Q: The target is a phage protein from Acinetobacter baumannii.

Target sequence: MNLLPLAKLLQTKQVGITGQTIFVNMIPISAPKGVLLRNDLPGTEIDYELPGYFKTGFVVIVRDTSFDLAEQRMQRVSEVLTLNDTTVGDFHFNYCRPKTRPNAYPMSAGNLIELAAEYSVCGYEIKGE

Starting minibinder: SAEEFVAVASNFHYLKRRGIKDPLKQFKKELSANVQFFTRSNLNYIRTKSKEELIEVLRKEFKDLSDKDISKVVDIIKEVVEAYQ

Here is the predicted structure of the unmutated complex.
């Protein structure tokens, strides 16, 4: 699914800044902290997509310099991305919510802590007139 | 969409602003590793737009990037996306 509306919502709610601490589908290896919104890996959950409709999962990965800071960042993400019957820009979300509790990512690169949580999402793109 | 394409290119902009050594090489490596997560819409936009159209989108969005860097970033994105699948 297009994750940009959710990334922009995070920025609007002051969780971070897109392109600096909020990223979609790829995050620079050099970023010392932030939030990655990433589509599921191929073969895990197949996106069912009619034109404009989505019912799928995605992953939130937070990165920070300590476990406590990573947990705080993930908590702020969950507060913003828990949606029910909510319109964000050109998208209407029937729901968006954490599917799992945040877990330590199995491999951290360098001296950074990463936490990952799966999200369930359902909604549609609002077509113009 | 243009917005999804801009989000891809913003990863290069980040590397450049952070002063990473050889940011084009690092960007290509990271892009190649993550192209599998891109939406069909984003892949189709990149495949169907001309190099000149994509350059103009990035020039408007990243005014602090040189023409040379923008041209090379577009070349890399098209190369990786066209080779994917």
């Amino acid at each position: 699914m297009n994750l940009l509306p959710l990334a922009k919502l995070l920025q609007t709610k002051q969780v971070g800044i897109t392109g600096q601490t909020i990223f979609v589908n790829m995050i620079p290896i050099s970023a010392p902290k932030g939030v990655l919104l990433r589509n599921d890996l191929p073969g895990t959950e197949i996106d069912y997509e009619l034109p404009g409709y989505f019912k799928t999962g995605f992953v939130v990965i937070v990165r920070d310099t300590s476990f406590d800071l990573a947990e705080q960042r993930m908590q702020r993400v969950s507060e913003v991305l828990t949606l029910n019957d909510t319109t964000v820009g050109d998208f209407h979300f029937n729901y968006c919510r954490p599917k799992t509790r945040p877990n330590a990512y199995p491999m951290s690169a360098g001296n950074l802590i990463e936490l990952a949580a799966e999200y369930s999402v359902c909604g549609y793109e609002i077509k113009g007139e | 969409s243009a917005e999804e394409f801009v989000a891809v290119a913003s990863n290069f902009h980040y590397l450049k602003r952070r002063g990473i050594k050889d940011p084009l090489k690092q960007f290509k490596k990271e892009l190649s590793a993550n192209v599998q997560f891109f939406t069909r819409s984003n892949l189709n936009y990149i495949r169907t737009k001309s190099k000149e159209e994509l350059i103009e989108v990035l020039r408007k969005e990243f005014k602090d990037l040189s023409d040379k860097d923008i041209s090379k970033v577009v070349d890399i994105i098209k190369e990786v996306v066209e080779a994917y699948q």

A: All structures and binding effects here are computed predictions, not laboratory measurements.

Q: Is leucine in place of the binder's Phe38 enhancing, neutral or detrimental for affinity?

A: Strongly detrimental, by prediction. Phe38 sits in a loop after helix 2 and rests against the target's Asn25 and Met26. With leucine, no reliable binding mode emerges. Both residues are hydrophobic, so the flat aromatic ring may be what matters.

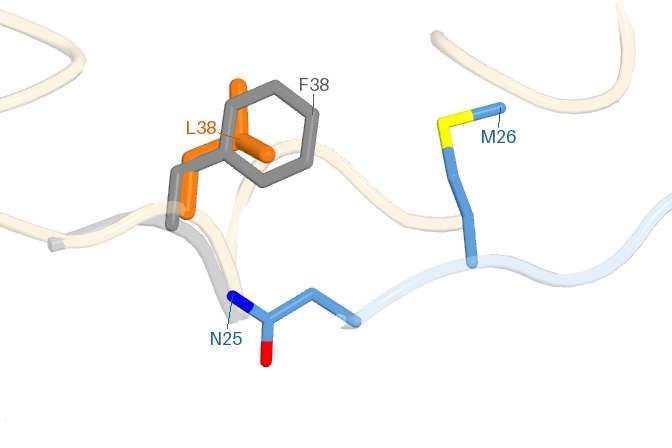
Leucine (orange) in place of Phe38 (gray), overlaid on the baseline pose, with target Asn25 and Met26 in blue. These views use one predicted model apiece and draw its polar contacts as dashes; a bond that most other predictions lack is treated as absent in the text.

Q: I'm thinking about alanine in place of Phe37 for the binder. Worth it?

A: Probably not; binding is predicted to fall sharply. Phe37, in helix 2, hydrogen-bonds through its backbone to target Asn25 and Asn39 and contacts Asn25, Arg38, Asp40 and Leu41. The alanine mutant cannot be placed with confidence, suggesting that those backbone bonds need the ring's packing to support them.

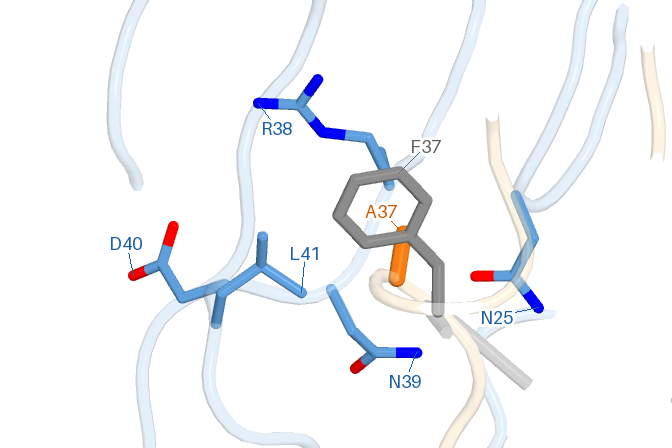
Alanine in place of Phe37, with target Asn25 and Arg38 through Leu41.

Q: What happens to affinity with tyrosine in place of the binder's Glu4?

A: Predicted affinity falls steeply. Glu4, in helix 1, lies against target Asn2 and Leu4, whereas the mutant has no convincing bound position. Added bulk or lost charge could be responsible; the contacts don't say which.

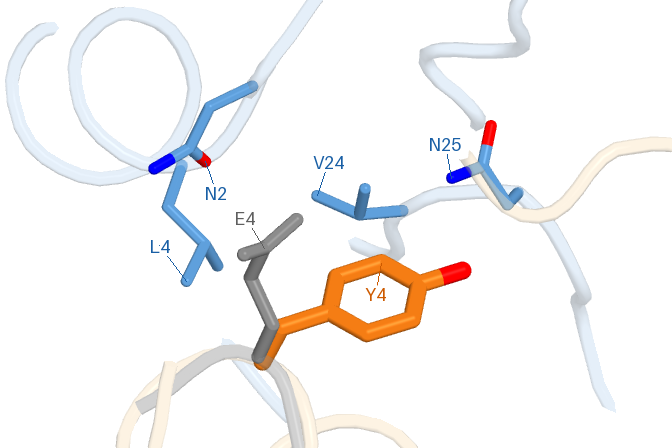
Tyrosine in place of Glu4, overlaid on the baseline pose near target Asn2, Leu4, Val24 and Asn25.

Q: True or false: isoleucine in place of Phe38 would boost the binder's affinity.

A: False; computed affinity goes far down. No dependable complex remains to preserve the contacts with target Asn25 and Met26. As with leucine, a branched aliphatic side chain seems a poor substitute for a ring.

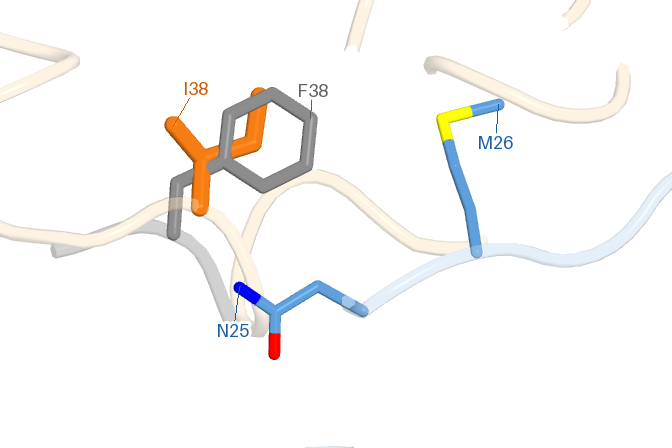
Isoleucine in place of Phe38, overlaid on the baseline pose beside target Asn25 and Met26.

Q: Would leucine in place of the binder's Phe37 be a gain or a loss?

A: A large predicted loss, leaving the binding mode uncertain. Leucine keeps more hydrophobic bulk than alanine, but apparently cannot cover the surface that phenylalanine spans between target Asn25, Arg38 and Leu41.

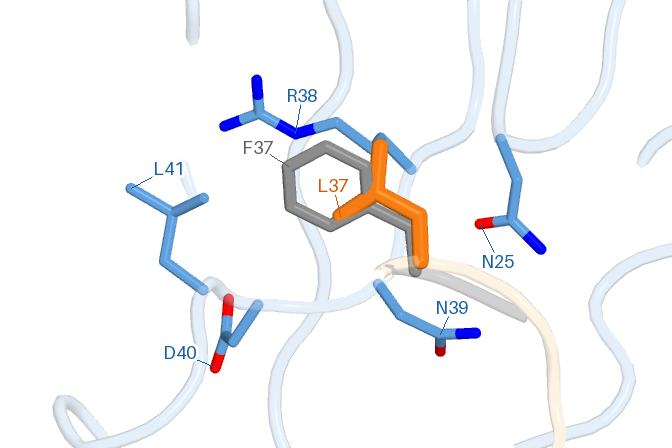
Leucine in place of Phe37, overlaid on the baseline pose with target Asn25 and Arg38 through Leu41.

Q: Does the mutant with phenylalanine in place of Thr39 bind less well than the baseline?

A: Yes, far less well in the prediction. Thr39, in the binder's loop, touches target Met1, and the mutant finds no clear placement. A large ring may not fit where the small polar residue sits. The starting design remains the baseline.

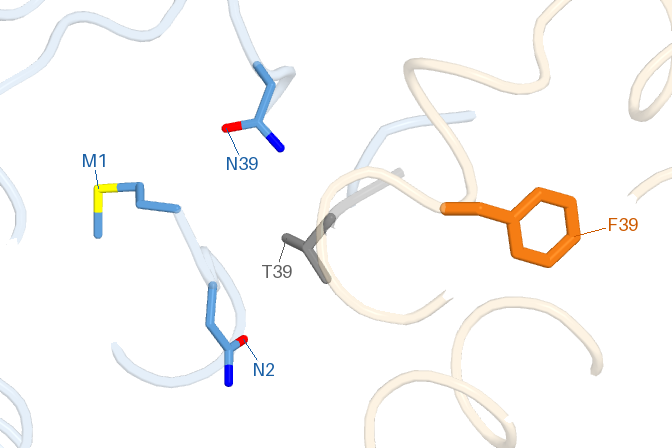
Phenylalanine in place of Thr39, overlaid on the baseline pose near target Met1, Asn2 and Asn39.

Q: How would you classify phenylalanine in place of the binder's Tyr14: enhancing, neutral or detrimental?

A: Enhancing, by a large predicted margin. Tyr14, in helix 1, nestles against target Gln20, Phe23, Pro28 and Ala31. Phenylalanine keeps these and adds Ser30, although binder Gln36 loses touch with target Pro42. This largely nonpolar patch plausibly prefers a ring without a hydroxyl, which is costly to withdraw from water. The mutant becomes the baseline.

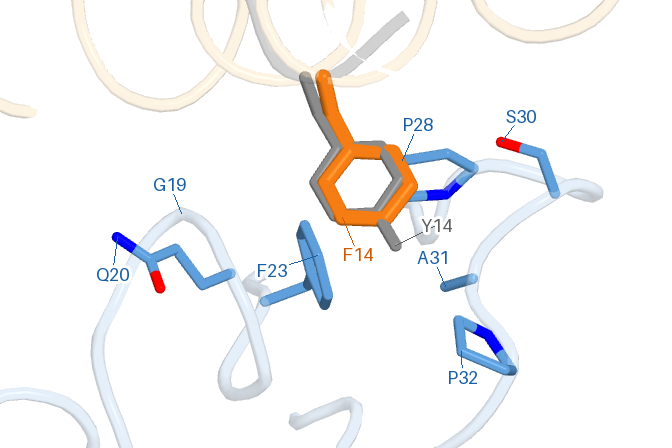
Phenylalanine in place of Tyr14, among target Gln20, Phe23, Pro28, Ser30 and Ala31.

Q: How about aspartate in place of the binder's Glu3? Is it worthwhile?

A: Probably, yes. A gain in binding is predicted. Either acid at this helix 1 position forms a salt bridge with target Lys8. Elsewhere, binder Asn11 gains a hydrogen bond to the backbone of target Met26, while Phe14 loses target Ser30. The shorter side chain may let the helix settle differently while keeping the charge pair. Asp3 joins Phe14 in the baseline.

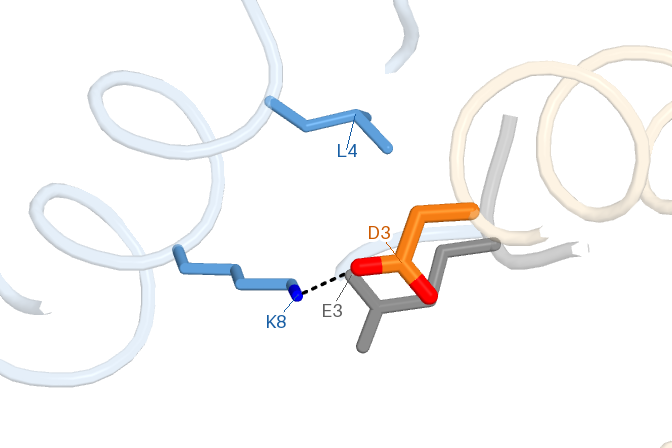
Aspartate in place of Glu3, with target Leu4 and Lys8.

Q: What happens to affinity when the binder has tyrosine in place of Phe37?

A: Modelled affinity drops sharply. The baseline's Phe37 lies against target Asn25, Arg38 and Leu41, with backbone hydrogen bonds to Asn25 and Asn39. Tyrosine adds only a hydroxyl, yet no trustworthy arrangement results. That group seems hard to accommodate in this version of the binder.

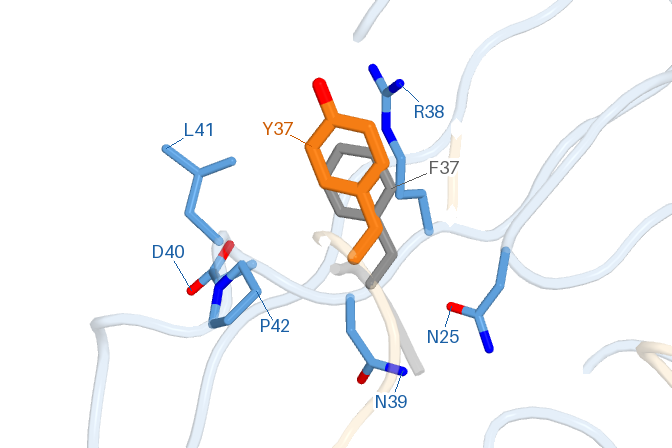
Tyrosine in place of Phe37, with target Asn25 and Arg38 through Pro42.

Q: True or false: proline in place of Gln36 would raise the binder's affinity.

A: False; it is expected to go down a long way. Gln36, near the end of helix 2, leans on target Leu41, while proline only grazes Leu41 and Pro42. Binder Phe14 regains target Ser30, but Asn11 loses its hydrogen bond to target Met26, and Arg18 parts from target Pro32. Proline restricts the backbone and may shift how the whole binder sits.

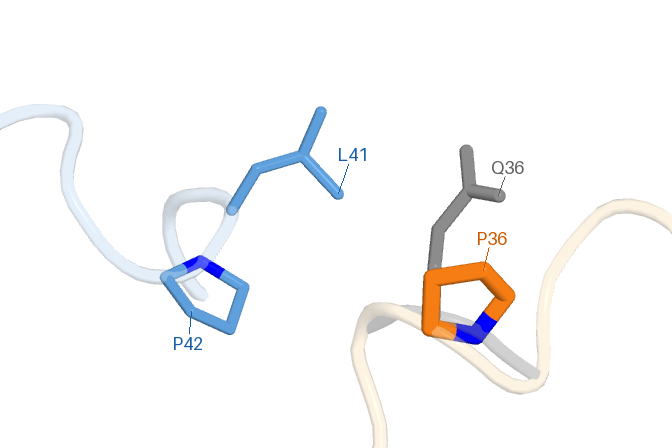
Proline in place of Gln36, beside target Leu41 and Pro42.

Q: With Asp3 and Phe14 present, would leucine in place of the binder's Phe37 be a gain or a loss?

A: Again a large predicted loss. The ring's fit against target Asn25, Arg38 and Leu41 gives way to an uncertain complex. The gains in helix 1 apparently don't make that ring dispensable.

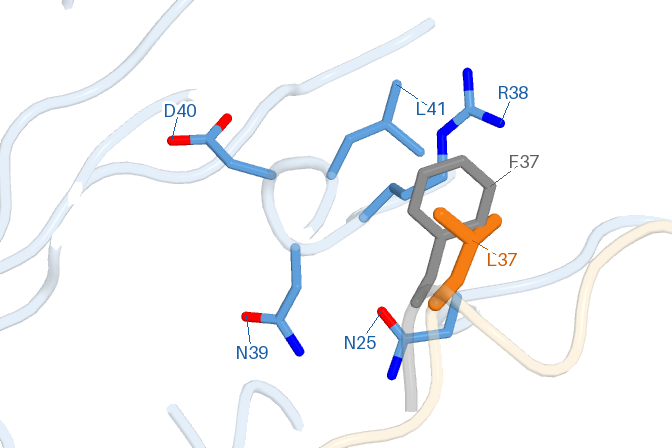
Leucine in place of Phe37, overlaid on the current baseline pose near target Asn25, Arg38 and Leu41.

Q: Does a mutant with methionine in place of Leu15, proline in place of Gln36 and tyrosine in place of Phe37 bind less well than the baseline?

A: No, it is predicted to bind better. In helix 1, Leu15 hardly reaches target Pro28 and Ser30, whereas methionine settles against Pro28. Pro36 gives up most of the contact with target Leu41. Tyr37 still meets target Asn25, Arg38 and Leu41 and keeps the backbone hydrogen bond to Asn25, though not to Asn39. Binder Asn11 also picks up target Phe23, and binder Phe27 reaches target Met26.

Pro36 and Tyr37 are each very harmful alone, so their effects depend on context. Flexible methionine may improve packing, or proline may reposition the neighboring tyrosine, but no single mutation can take the credit. All three enter the baseline.

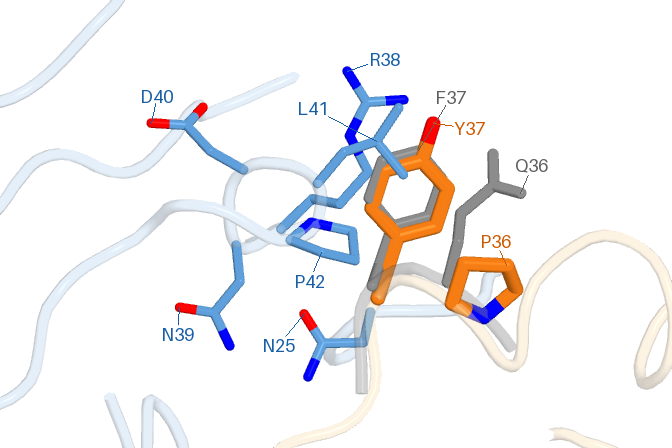
Tyrosine in place of Phe37 and proline in place of Gln36, with target Asn25 and Arg38 through Pro42.

Q: Is aspartate in place of the binder's Glu30 enhancing, neutral or detrimental?

A: Detrimental, as modelled. Glu30, in helix 2, hydrogen-bonds to the backbone of target Ile29 and also packs against that residue. Aspartate keeps the bond but loses the packing, and a new contact from binder Gln26 to Ile29 doesn't appear to compensate. Glutamate's extra methylene probably supplies useful surface.

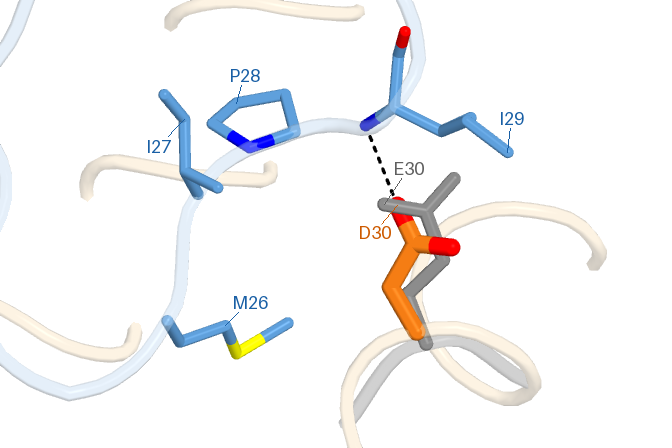
Aspartate in place of Glu30, with target Met26 through Ile29.

Q: I'm considering isoleucine in place of Asn11, tryptophan in place of Asn34 and aspartate in place of Tyr37 for the binder. Worth it?

A: Probably not; a steep fall in binding is predicted, with no credible docking. Isoleucine cannot make Asn11's side-chain hydrogen bond to target Met26. Tryptophan adds bulk where Asn34, in helix 2, meets that same methionine. Aspartate removes the ring lying on target Asn25, Arg38 and Leu41. Any of these could contribute, and their effects can't be separated.

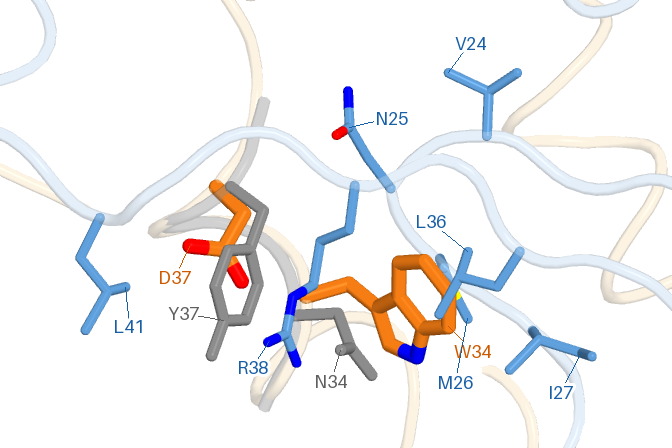
Aspartate in place of Tyr37 and tryptophan in place of Asn34, overlaid on the baseline pose near target Asn25, Met26, Arg38 and Leu41.

Q: What happens to affinity with tyrosine in place of the binder's Phe38?

A: Predicted affinity holds about steady. Tyrosine keeps target Asn25 but loses Met26. Binder Glu30 gains contact with Met26 as binder Phe27 loses it, and Asn11 gives up both target Phe23 and its hydrogen bond to Met26. Set beside leucine and isoleucine, this suggests that an aromatic ring is the main requirement. The baseline keeps Phe38.

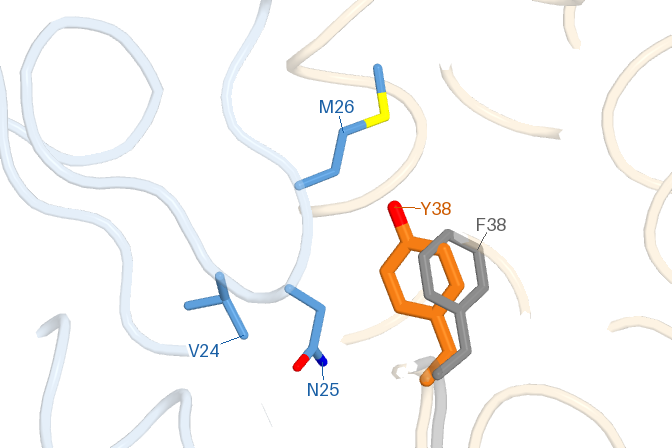
Tyrosine in place of Phe38, with target Val24, Asn25 and Met26.

Q: True or false: tryptophan in place of Pro36 would boost the binder's affinity.

A: False; predicted affinity goes down heavily. Pro36 only brushes target Leu41 and Pro42, yet tryptophan leaves the binder without a well-defined position. Such light contacts don't explain the loss; crowding or a change in backbone shape next to Tyr37 might.

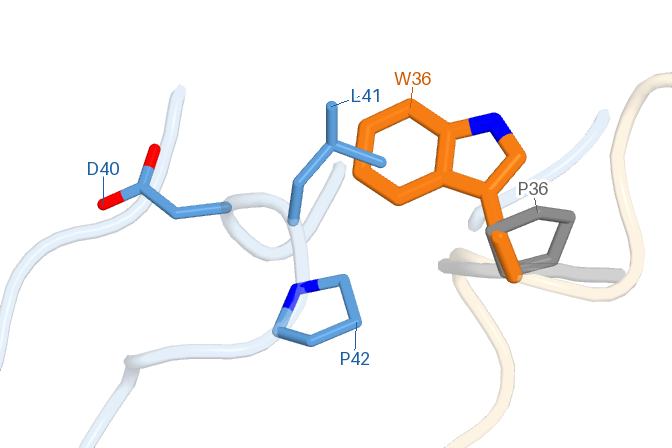
Tryptophan in place of Pro36, overlaid on the baseline pose beside target Asp40, Leu41 and Pro42.

Q: Does the mutant with tryptophan in place of Asn11 bind less well than the baseline?

A: Yes, much less well by prediction, and its placement is unreliable. Asn11, in the binder's helix 1, fits among target Phe23, Met26 and Pro28 and hydrogen-bonds to the Met26 backbone. Tryptophan is probably too large for that space and unlikely to reproduce the bond.

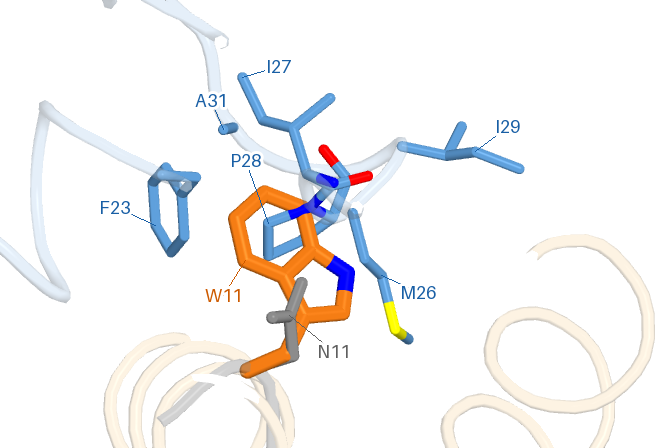
Tryptophan in place of Asn11, overlaid on the baseline pose among target Phe23, Met26 and Pro28.

Q: Which design comes out best overall?

A: The one carrying Asp3, Phe14, Met15, Pro36 and Tyr37. It is predicted to bind far better than the start, with a confidently modelled interface.

Its sequence: SADEFVAVASNFHFMKRRGIKDPLKQFKKELSANVPYFTRSNLNYIRTKSKEELIEVLRKEFKDLSDKDISKVVDIIKEVVEAYQ

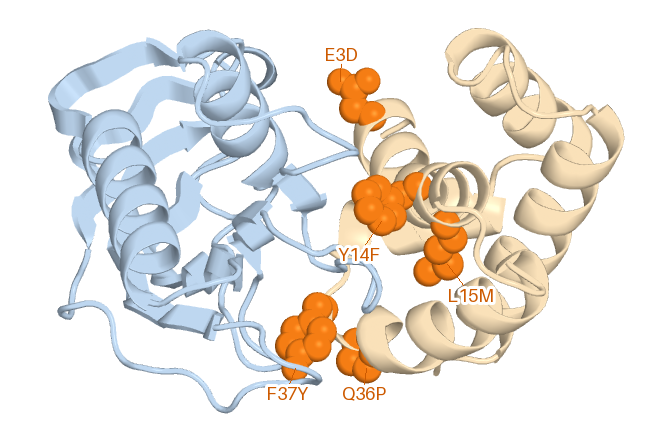
The final complex, with the target pale blue, the binder pale orange and the side chains that differ from the start as orange spheres.

Q: What does this target want from a binder?

A: The predictions favor close coverage of the target's Phe23 to Ala31 stretch, along with Arg38 and Leu41. On the binder, that means phenylalanine over tyrosine at 14, either of those rings at 38, and an aromatic residue at 37, where tyrosine is favored only in the company of Met15 and Pro36. Around them, the predictions favor a short acid at 3 for target Lys8, a compact hydrogen-bonding asparagine at 11 for the Met26 backbone, and the longer glutamate at 30 for Ile29.

They argue against aliphatic replacements at binder positions 37 and 38, against Pro36 alone, and against the bulky aromatics tried at 4, 11, 36 and 39. They also favor judging mutations in combination, since ones that hurt separately can belong to a better design.